Redesigning a Minibinder Against a P/Homo B Domain

A leucine on one of the target's strands lay at the heart of the binding site, where several side chains of the binder's first helix gathered around it. The target was a P/Homo B domain-containing protein from Oscillatoriales, possibly just one domain of it, and the binder was a helical minibinder of 65 residues.

Target sequence: MTEIYTSSDTNLAIPDENTLLSTVSIADSGTILDLNVQLGISHDRSNDLDVFLKAPDGTSVKLFASVGGNGNNLQDLTLDDDASHPISAASNPNITTFRPEENLALFNGLSLSGVWTLEVRDTRKQKIGTLDRWSLEVKYLT

Starting binder: DRSKLYNIMLAYGRALLAEWGDVNLIKTEEGRDRIRAKLQKAYGSSKKSAKIAEEVFERLLKEVA

Co-folded model of the target and the binder:
């Protein structure tokens, strides 16, 4: 079974020198077989960002750090372990699907239910950025 | 108590066999190699992870017997 779980908040401000946490609560039950992430970040300097996805049990996967060069947008990204290009190649505007820095497969075998957290860290002062809506596309067995 | 990793790997192995629709794959070296590749991608290829994977295979074999 494959479902998409989307955050309810949009355009959340990324705090200077701080961490933004955004959550998706999943009530469905199942064992994860595959997980992909879709997200968008509008930021003046995207290579200053560290982004993590955290499962309800505390398992954490680094999606990316210090990527996108001096570009200000990482919009419409899909993170998929099976993508042809690593996230380090995100400066090419014709590519929207990338392998994350750490494998999302680390979530395989975990229970789907609970609170999933996207953590966005910005280490620079005086830069403006927002986290757009983000989604988990999860294949799971009930 | 078995390790947390063992329980997660066992749950994933069960789910893979069910998704593939052929639990008897665990009885073949080809089927075990398919699961082993998935486990290595998710959890790594250390000696510890490989030993746990073989314990998972023993358990899955018992479940289909």
């Amino acid at each position: 079974m494959t479902e998409i779980y989307t955050s309810s908040d949009t355009n959340l401000a990324i705090p200077d020198e701080n961490t933004l946490l955004s959550t998706v609560s999943i009530a469905d039950s199942g064992t994860i077989l595959d997980l992909n992430v879709q997200l968008g970040i509008s930021h003046d300097r995207s290579n200053d960002l560290d982004v993590f996805l955290k499962a309800p049990d505390g398992t954490s996967v680094k999606l990316f750090a210090s990527v996108g060069g001096n570009g200000n947008n990482l919009q419409d990204l899909t993170l998929d372990d099976d993508a042809s290009h690593p996230i380090s190649a995100a400066s090419n505007p014709n590519i929207t699907t990338f392998r994350p820095e750490e494998n999302l497969a680390l979530f395989n075998g975990l229970s789907l239910s609970g609170v999933w957290t996207l953590e966005v860290r910005d280490t620079r002062k005086q830069k403006i950025g927002t986290l757009d809506r983000w989604s988990l596309e999860v294949k799971y067995l009930t | 108590d078995r390790s947390k990793l063992y329980n997660i790997m066992l749950a994933y192995g069960r789910a893979l066999l069910a998704e593939w629709g052929d639990v008897n794959l665990i009885k073949t070296e080809e089927g075990r190699d398919r699961i082993r590749a998935k486990l290595q991608k998710a959890y790594g290829s250390s000696k510890k992870s490989a030993k746990i994977a073989e314990e998972v295979f023993e358990r899955l074999l018992k479940e289909v017997a």

That leucine was L33. The binder's first helix ran across it and the target's G109 and L110, while its third helix met the target's D82, A105 and N108. All structures were computed, as was every verdict on whether a replacement helped, hurt or preserved binding; nothing was measured. Replacements always refer to the binder, and each step was made on the running best and compared with it.

The first step combined K41L and A42L in the third helix. K41 had formed a salt bridge with the target's D82, and A42 had rested against A105. By the model, the variant was far less likely to bind, and it could not be placed reliably on the target. Losing the charge pair or crowding the alanine's position could each have been responsible.

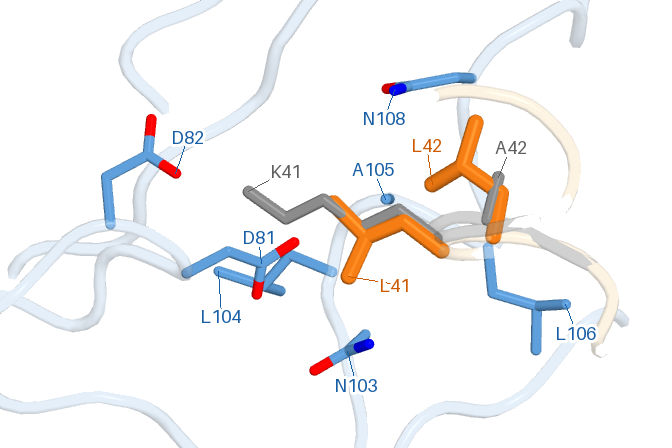
K41L and A42L, laid onto the earlier design's pose near the target's D82 and A105, with old side chains gray, new ones orange and target residues blue. Here and below, any dashes link polar atoms that lie close in one sampled model; the text counts only contacts that most of the models share.

The second step made I8R and E29K. I8, in the first helix, had lain against the target's G109 and L110, while E29, in the third, had no lasting contact. The model judged this design more likely to bind, and it became the running best. R8 kept the isoleucine's contacts, added hydrogen bonds to the target's T59 and the backbone of L106, and took over a salt bridge to D57 from the binder's K4. K29 stayed clear of the target. Arginine's long stem and charged tip plausibly suited this partly polar patch, though the two replacements were not separated.

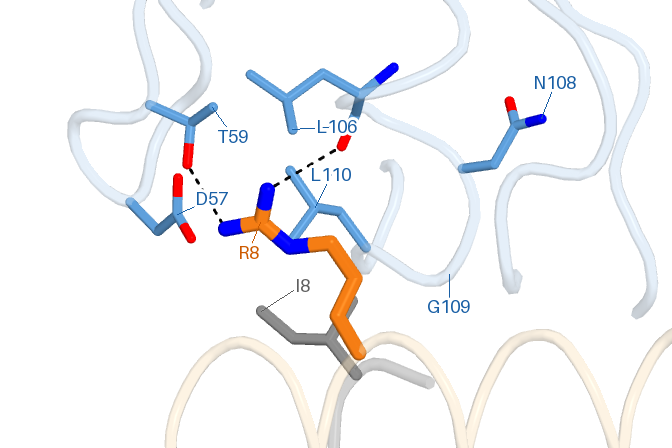
I8R beside the target's D57, T59, L106, G109 and L110.

Next came A18Q and K48M. A18 had only grazed the target's L141, and K48, in the fourth helix, had made no steady contact. Predicted binding became more likely, and both replacements were carried forward. Q18 settled against L141, while M48 remained off the interface. The longer glutamine may have covered the leucine better, but a contribution from M48 could not be excluded.

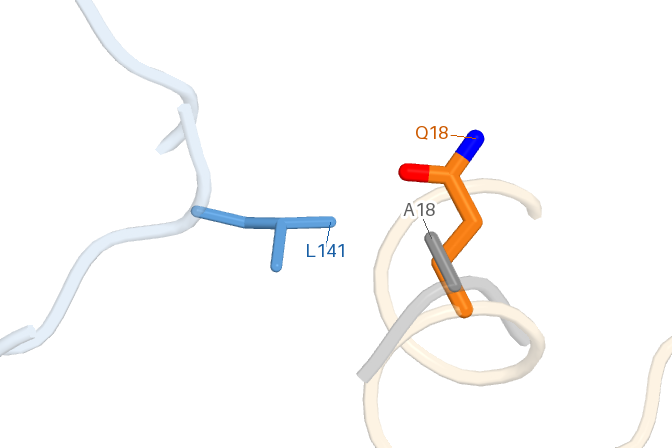
A18Q beside the target's L141.

The fourth step, R8F, replaced the arginine that reached the target's D57, T59 and L106. The modelled likelihood of binding fell sharply, and no dependable pose emerged. A rigid aromatic ring probably fitted poorly where a flexible chain had lain over G109 and L110.

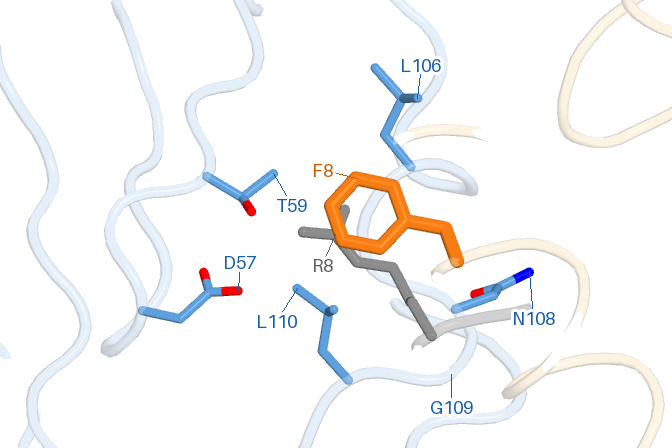
R8F near the target's D57, T59, G109 and L110.

E19M and A42Y followed. E19 had touched the target's L33 and paired with K139, and A42 had sat against A105. This variant was much less likely to bind, by the model. M19 kept L33 but lost the salt bridge, and Y42 reached D81 as well as A105. Elsewhere, the binder's Y12 lost its hydrogen bond to N108 and its contact with G109, and K41 lost a backbone hydrogen bond to N103. The tyrosine may have nudged the binder out of position, although the missing charge could also have mattered.

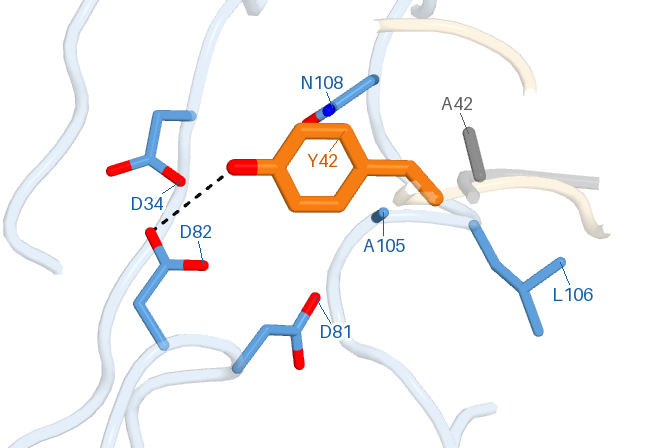
A42Y near the target's D81, D82 and A105.

The sixth step made L39F alone, at a third-helix position with no steady contact with the target. The model rated the result more likely to bind, making it the running best. F39 did not engage the target either, so the contacts offered no explanation; better packing within the binder was one possibility.

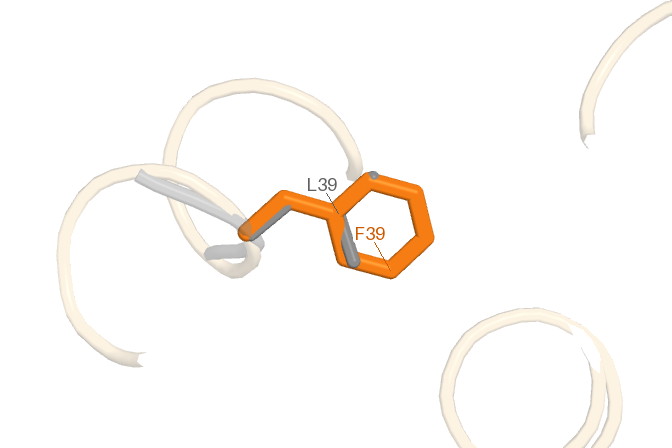
L39F, with no target residue close enough to be drawn.

R8Y and A11L were then tried together. R8 had bonded to the target's D57, T59 and L106, and A11 had lain against G109. Binding became far less likely in the model, which found no convincing arrangement of the two chains. Tyrosine may have shared phenylalanine's difficulty at position 8, and leucine added bulk where the helix approached the target's backbone.

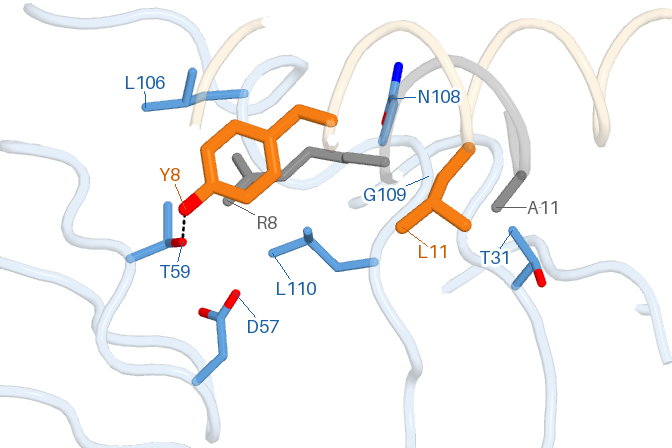
R8Y and A11L near the target's T31, D57, G109 and L110.

The eighth step paired Y12M with L16I. Y12 had spanned the target's L33, N108 and G109, with a hydrogen bond to N108, and L16 had leaned on L33. The predicted chance of binding dropped steeply, leaving no trustworthy pose. Methionine could supply neither the broad ring nor the hydroxyl, and isoleucine branched closer to the backbone than leucine, so either might have disturbed the fit around L33.

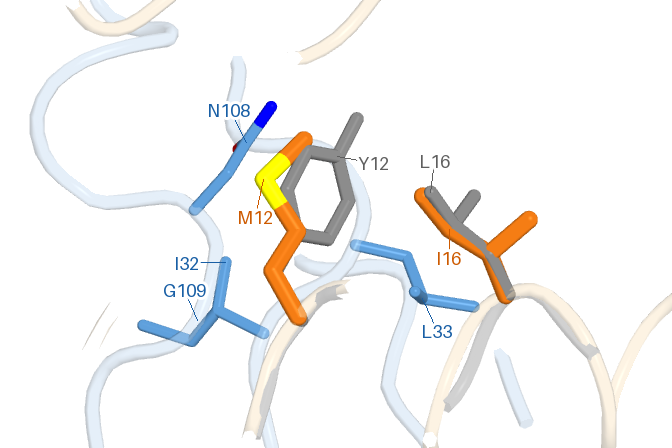
Y12M and L16I near the target's L33, N108 and G109.

R8K exchanged one positive side chain for another at the position bonded to the target's D57, T59 and L106. By the model, the variant was about as likely to bind, and R8 stayed. K8 kept the hydrogen bond to the L106 backbone and lay along N108, G109 and L110, but no longer bonded to D57 or T59. Those particular bonds therefore appeared dispensable.

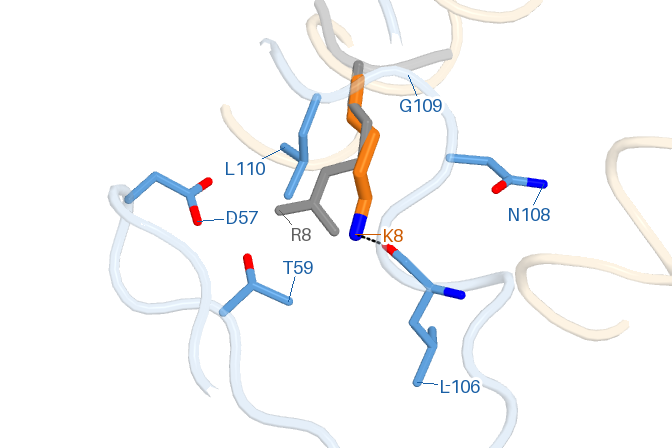
R8K among the target's D57, T59, L106, G109 and L110.

The tenth step made Q18R and A42M, where the old residues had touched the target's L141 and A105 respectively. The model found this design far less likely to bind. R18 kept L141 and added a hydrogen bond to the backbone of T142, while M42 touched A105 and N108. The binder's Y43 gained contact with L106 but lost its hydrogen bond to the N108 backbone, and A15 came away from L33. Every enlargement of A42 had now accompanied a large loss, suggesting limited room, though each had come with another replacement.

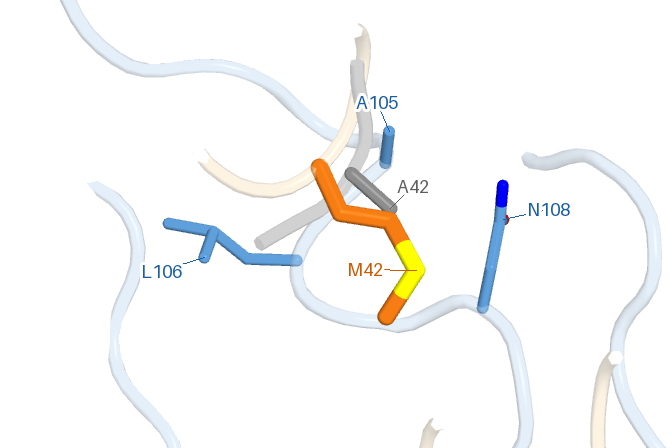
A42M near the target's A105, L106 and N108.

A11T altered only the alanine facing the target's G109. The variant was less likely to bind, by the model. T11 touched T31 instead, and the binder's A15 and L16 both lost contact with L33. Even a small branched side chain seemed enough to prop the helix away from the target.

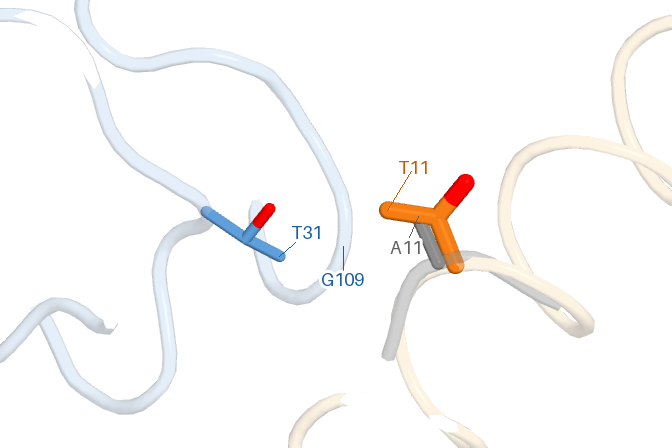
A11T beside the target's T31 and G109.

The twelfth step brought Q18F and E19D. Q18 had rested on the target's L141, and E19 had met L33 and K139. The predicted likelihood of binding was essentially unchanged, so the running best stood. F18 still covered L141, and D19 preserved both the L33 contact and the salt bridge. Position 18 apparently had room for a ring, and a shorter acid could still reach the lysine.

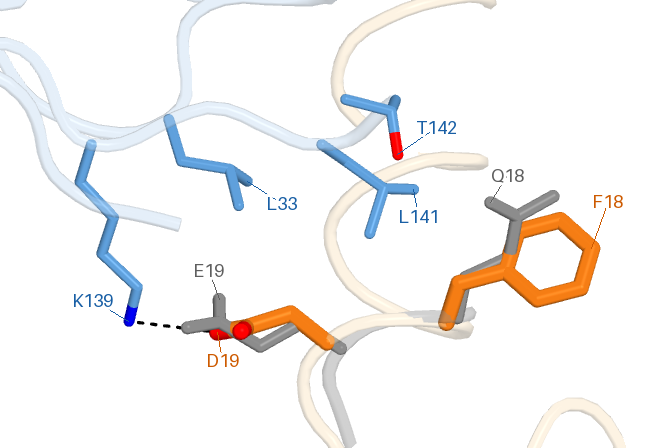
Q18F and E19D beside the target's L33, K139 and L141.

R8T put a short, neutral side chain in place of the arginine bonded to the target's D57, T59 and L106. The model considered binding neither clearly more nor less likely, and R8 was retained. T8 touched only G109 and L110, and the binder's A11 lost G109, but K4 resumed its salt bridge with D57. That substitute pairing may have offset the loss, and position 8 evidently did not require a charge.

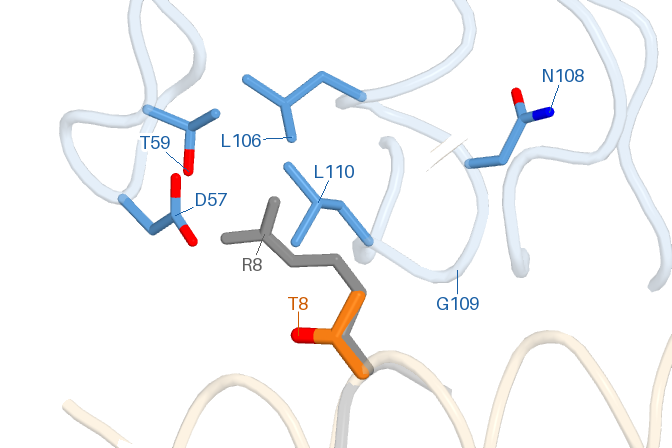
R8T near the target's D57, G109 and L110.

The fourteenth step joined R8N to E19W, removing the side chains paired with the target's D57 and K139. A much lower likelihood of binding was predicted. N8 touched only L110, and W19 lay against L33 and K139 without a salt bridge. The binder's K4 again paired with D57, but A15 lost L33. Poorer coverage of G109, the tryptophan's bulk or the missing acid might each have contributed.

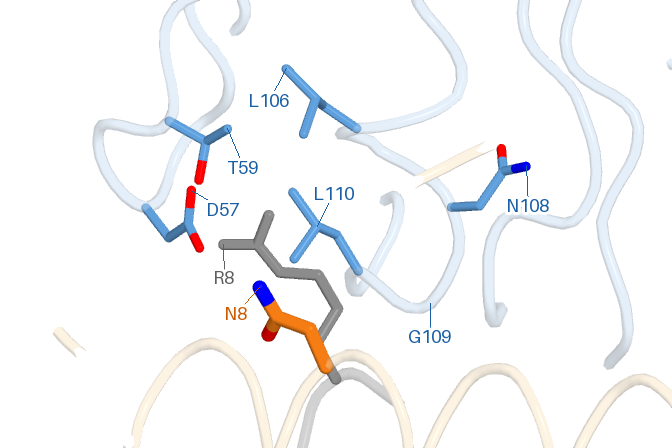
R8N near the target's D57, G109 and L110.

R8H and Q18R came next. R8 had linked the target's D57, T59 and L106 with G109 and L110, and Q18 had touched L141. By the model, this pair left the design far less likely to bind. H8 hydrogen-bonded to D57 and touched L110 but not G109, while R18 kept L141 and again bonded to the T142 backbone. The binder's A15 and L16 both left L33, suggesting that polar bonds at the edges could not make up for looser central packing.

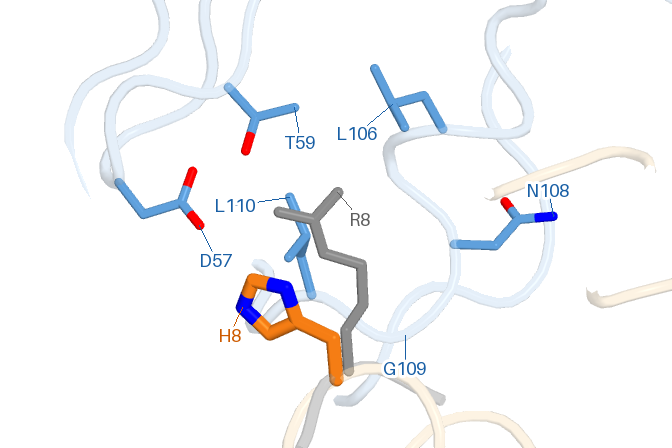
R8H near the target's D57, G109 and L110.

The sixteenth step made R8P and Y12A. Both old residues had touched the target's G109, with R8 extending to D57 and Y12 to L33 and N108. The model made binding far less likely and settled on no reliable pose. Proline tends to disrupt a helix, and alanine would have left the tyrosine's space largely empty; either could have sufficed.

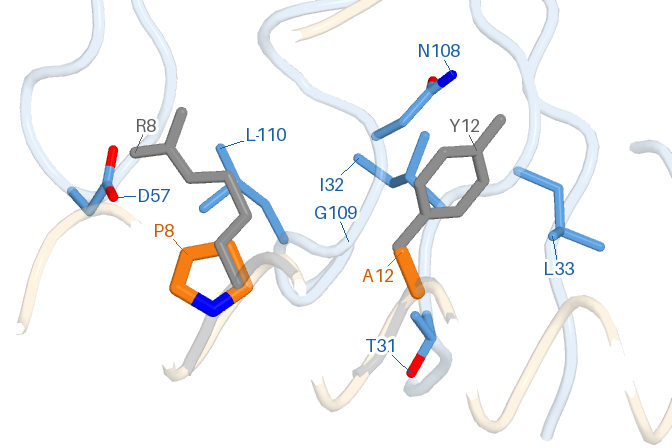
R8P and Y12A, laid onto the earlier design's pose near the target's L33, D57, N108 and G109.

R8I, made with Q18E, restored the starting residue in place of the arginine bonded to the target's D57, T59 and L106, and altered the glutamine on L141. This variant was less likely to bind in the model. I8 lay on G109 and L110, and E18 still touched L141. The binder's K4 regained D57, while A11 lost G109. Because threonine had been tolerated with the same shifts, the contacts did not explain the decline; isoleucine's greater bulk and the new charge beside L141 were both candidates.

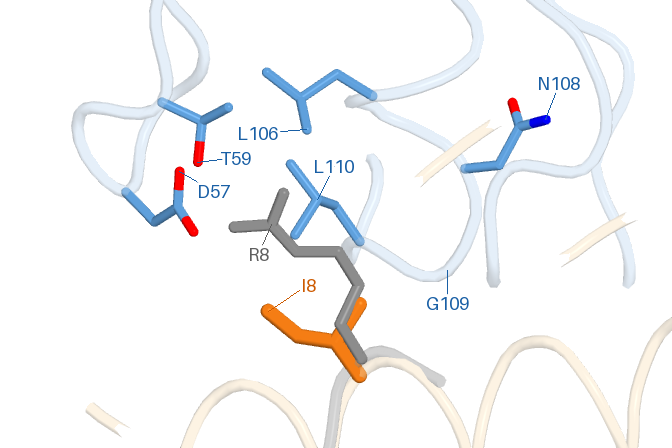
R8I near the target's D57, G109 and L110.

The eighteenth step tested A11L by itself, replacing the alanine against the target's G109. The design was far less likely to bind, by the model. L11 only brushed T31 and G109 despite its size. Alanine, threonine and leucine thus fared progressively worse, as expected if the helix needed to lie close to the glycine.

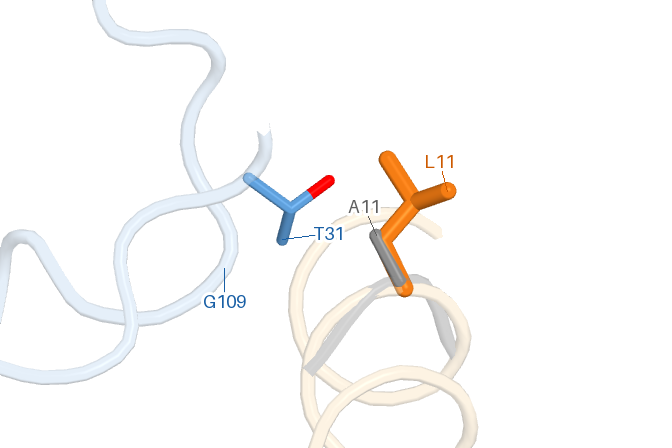
A11L beside the target's T31 and G109.

The overall best was the design from the sixth step, carrying I8R, A18Q, E29K, L39F and K48M. By the model it was far more likely to bind than the starting design, and its interface was predicted with confidence.

Final binder: DRSKLYNRMLAYGRALLQEWGDVNLIKTKEGRDRIRAKFQKAYGSSKMSAKIAEEVFERLLKEVA

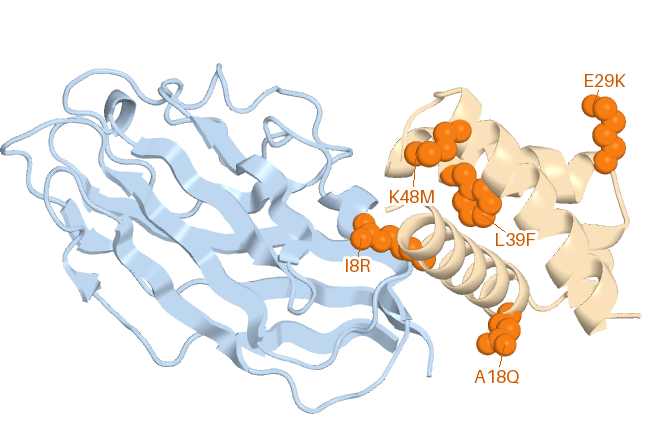
The final complex, with the target pale blue, the binder pale orange and side chains that differ from the start shown as orange spheres.

The predictions favored a first helix seated closely on the target's L33 and G109. The best design covered that surface with the binder's Y12, A15 and L16, and had alanine at position 11, where larger residues were penalized. Position 8 accepted arginine, lysine or threonine, all of which touched both G109 and L110, whereas variants with a ring there fared badly. Glutamine or phenylalanine served at position 18 against L141, and either acid at position 19 opposite K139. In the third helix, the favored designs kept K41 paired with the target's D82, a small A42 against A105 and Y43 bonded to the N108 backbone, with phenylalanine at position 39, away from the interface. The evidence on positions 12, 16, 19, 41 and 42 came only from paired replacements and was less certain. Overall, the predictions argued against bulk at position 11, probably also at 42, and against giving up close packing on L33 for extra contacts at the rim.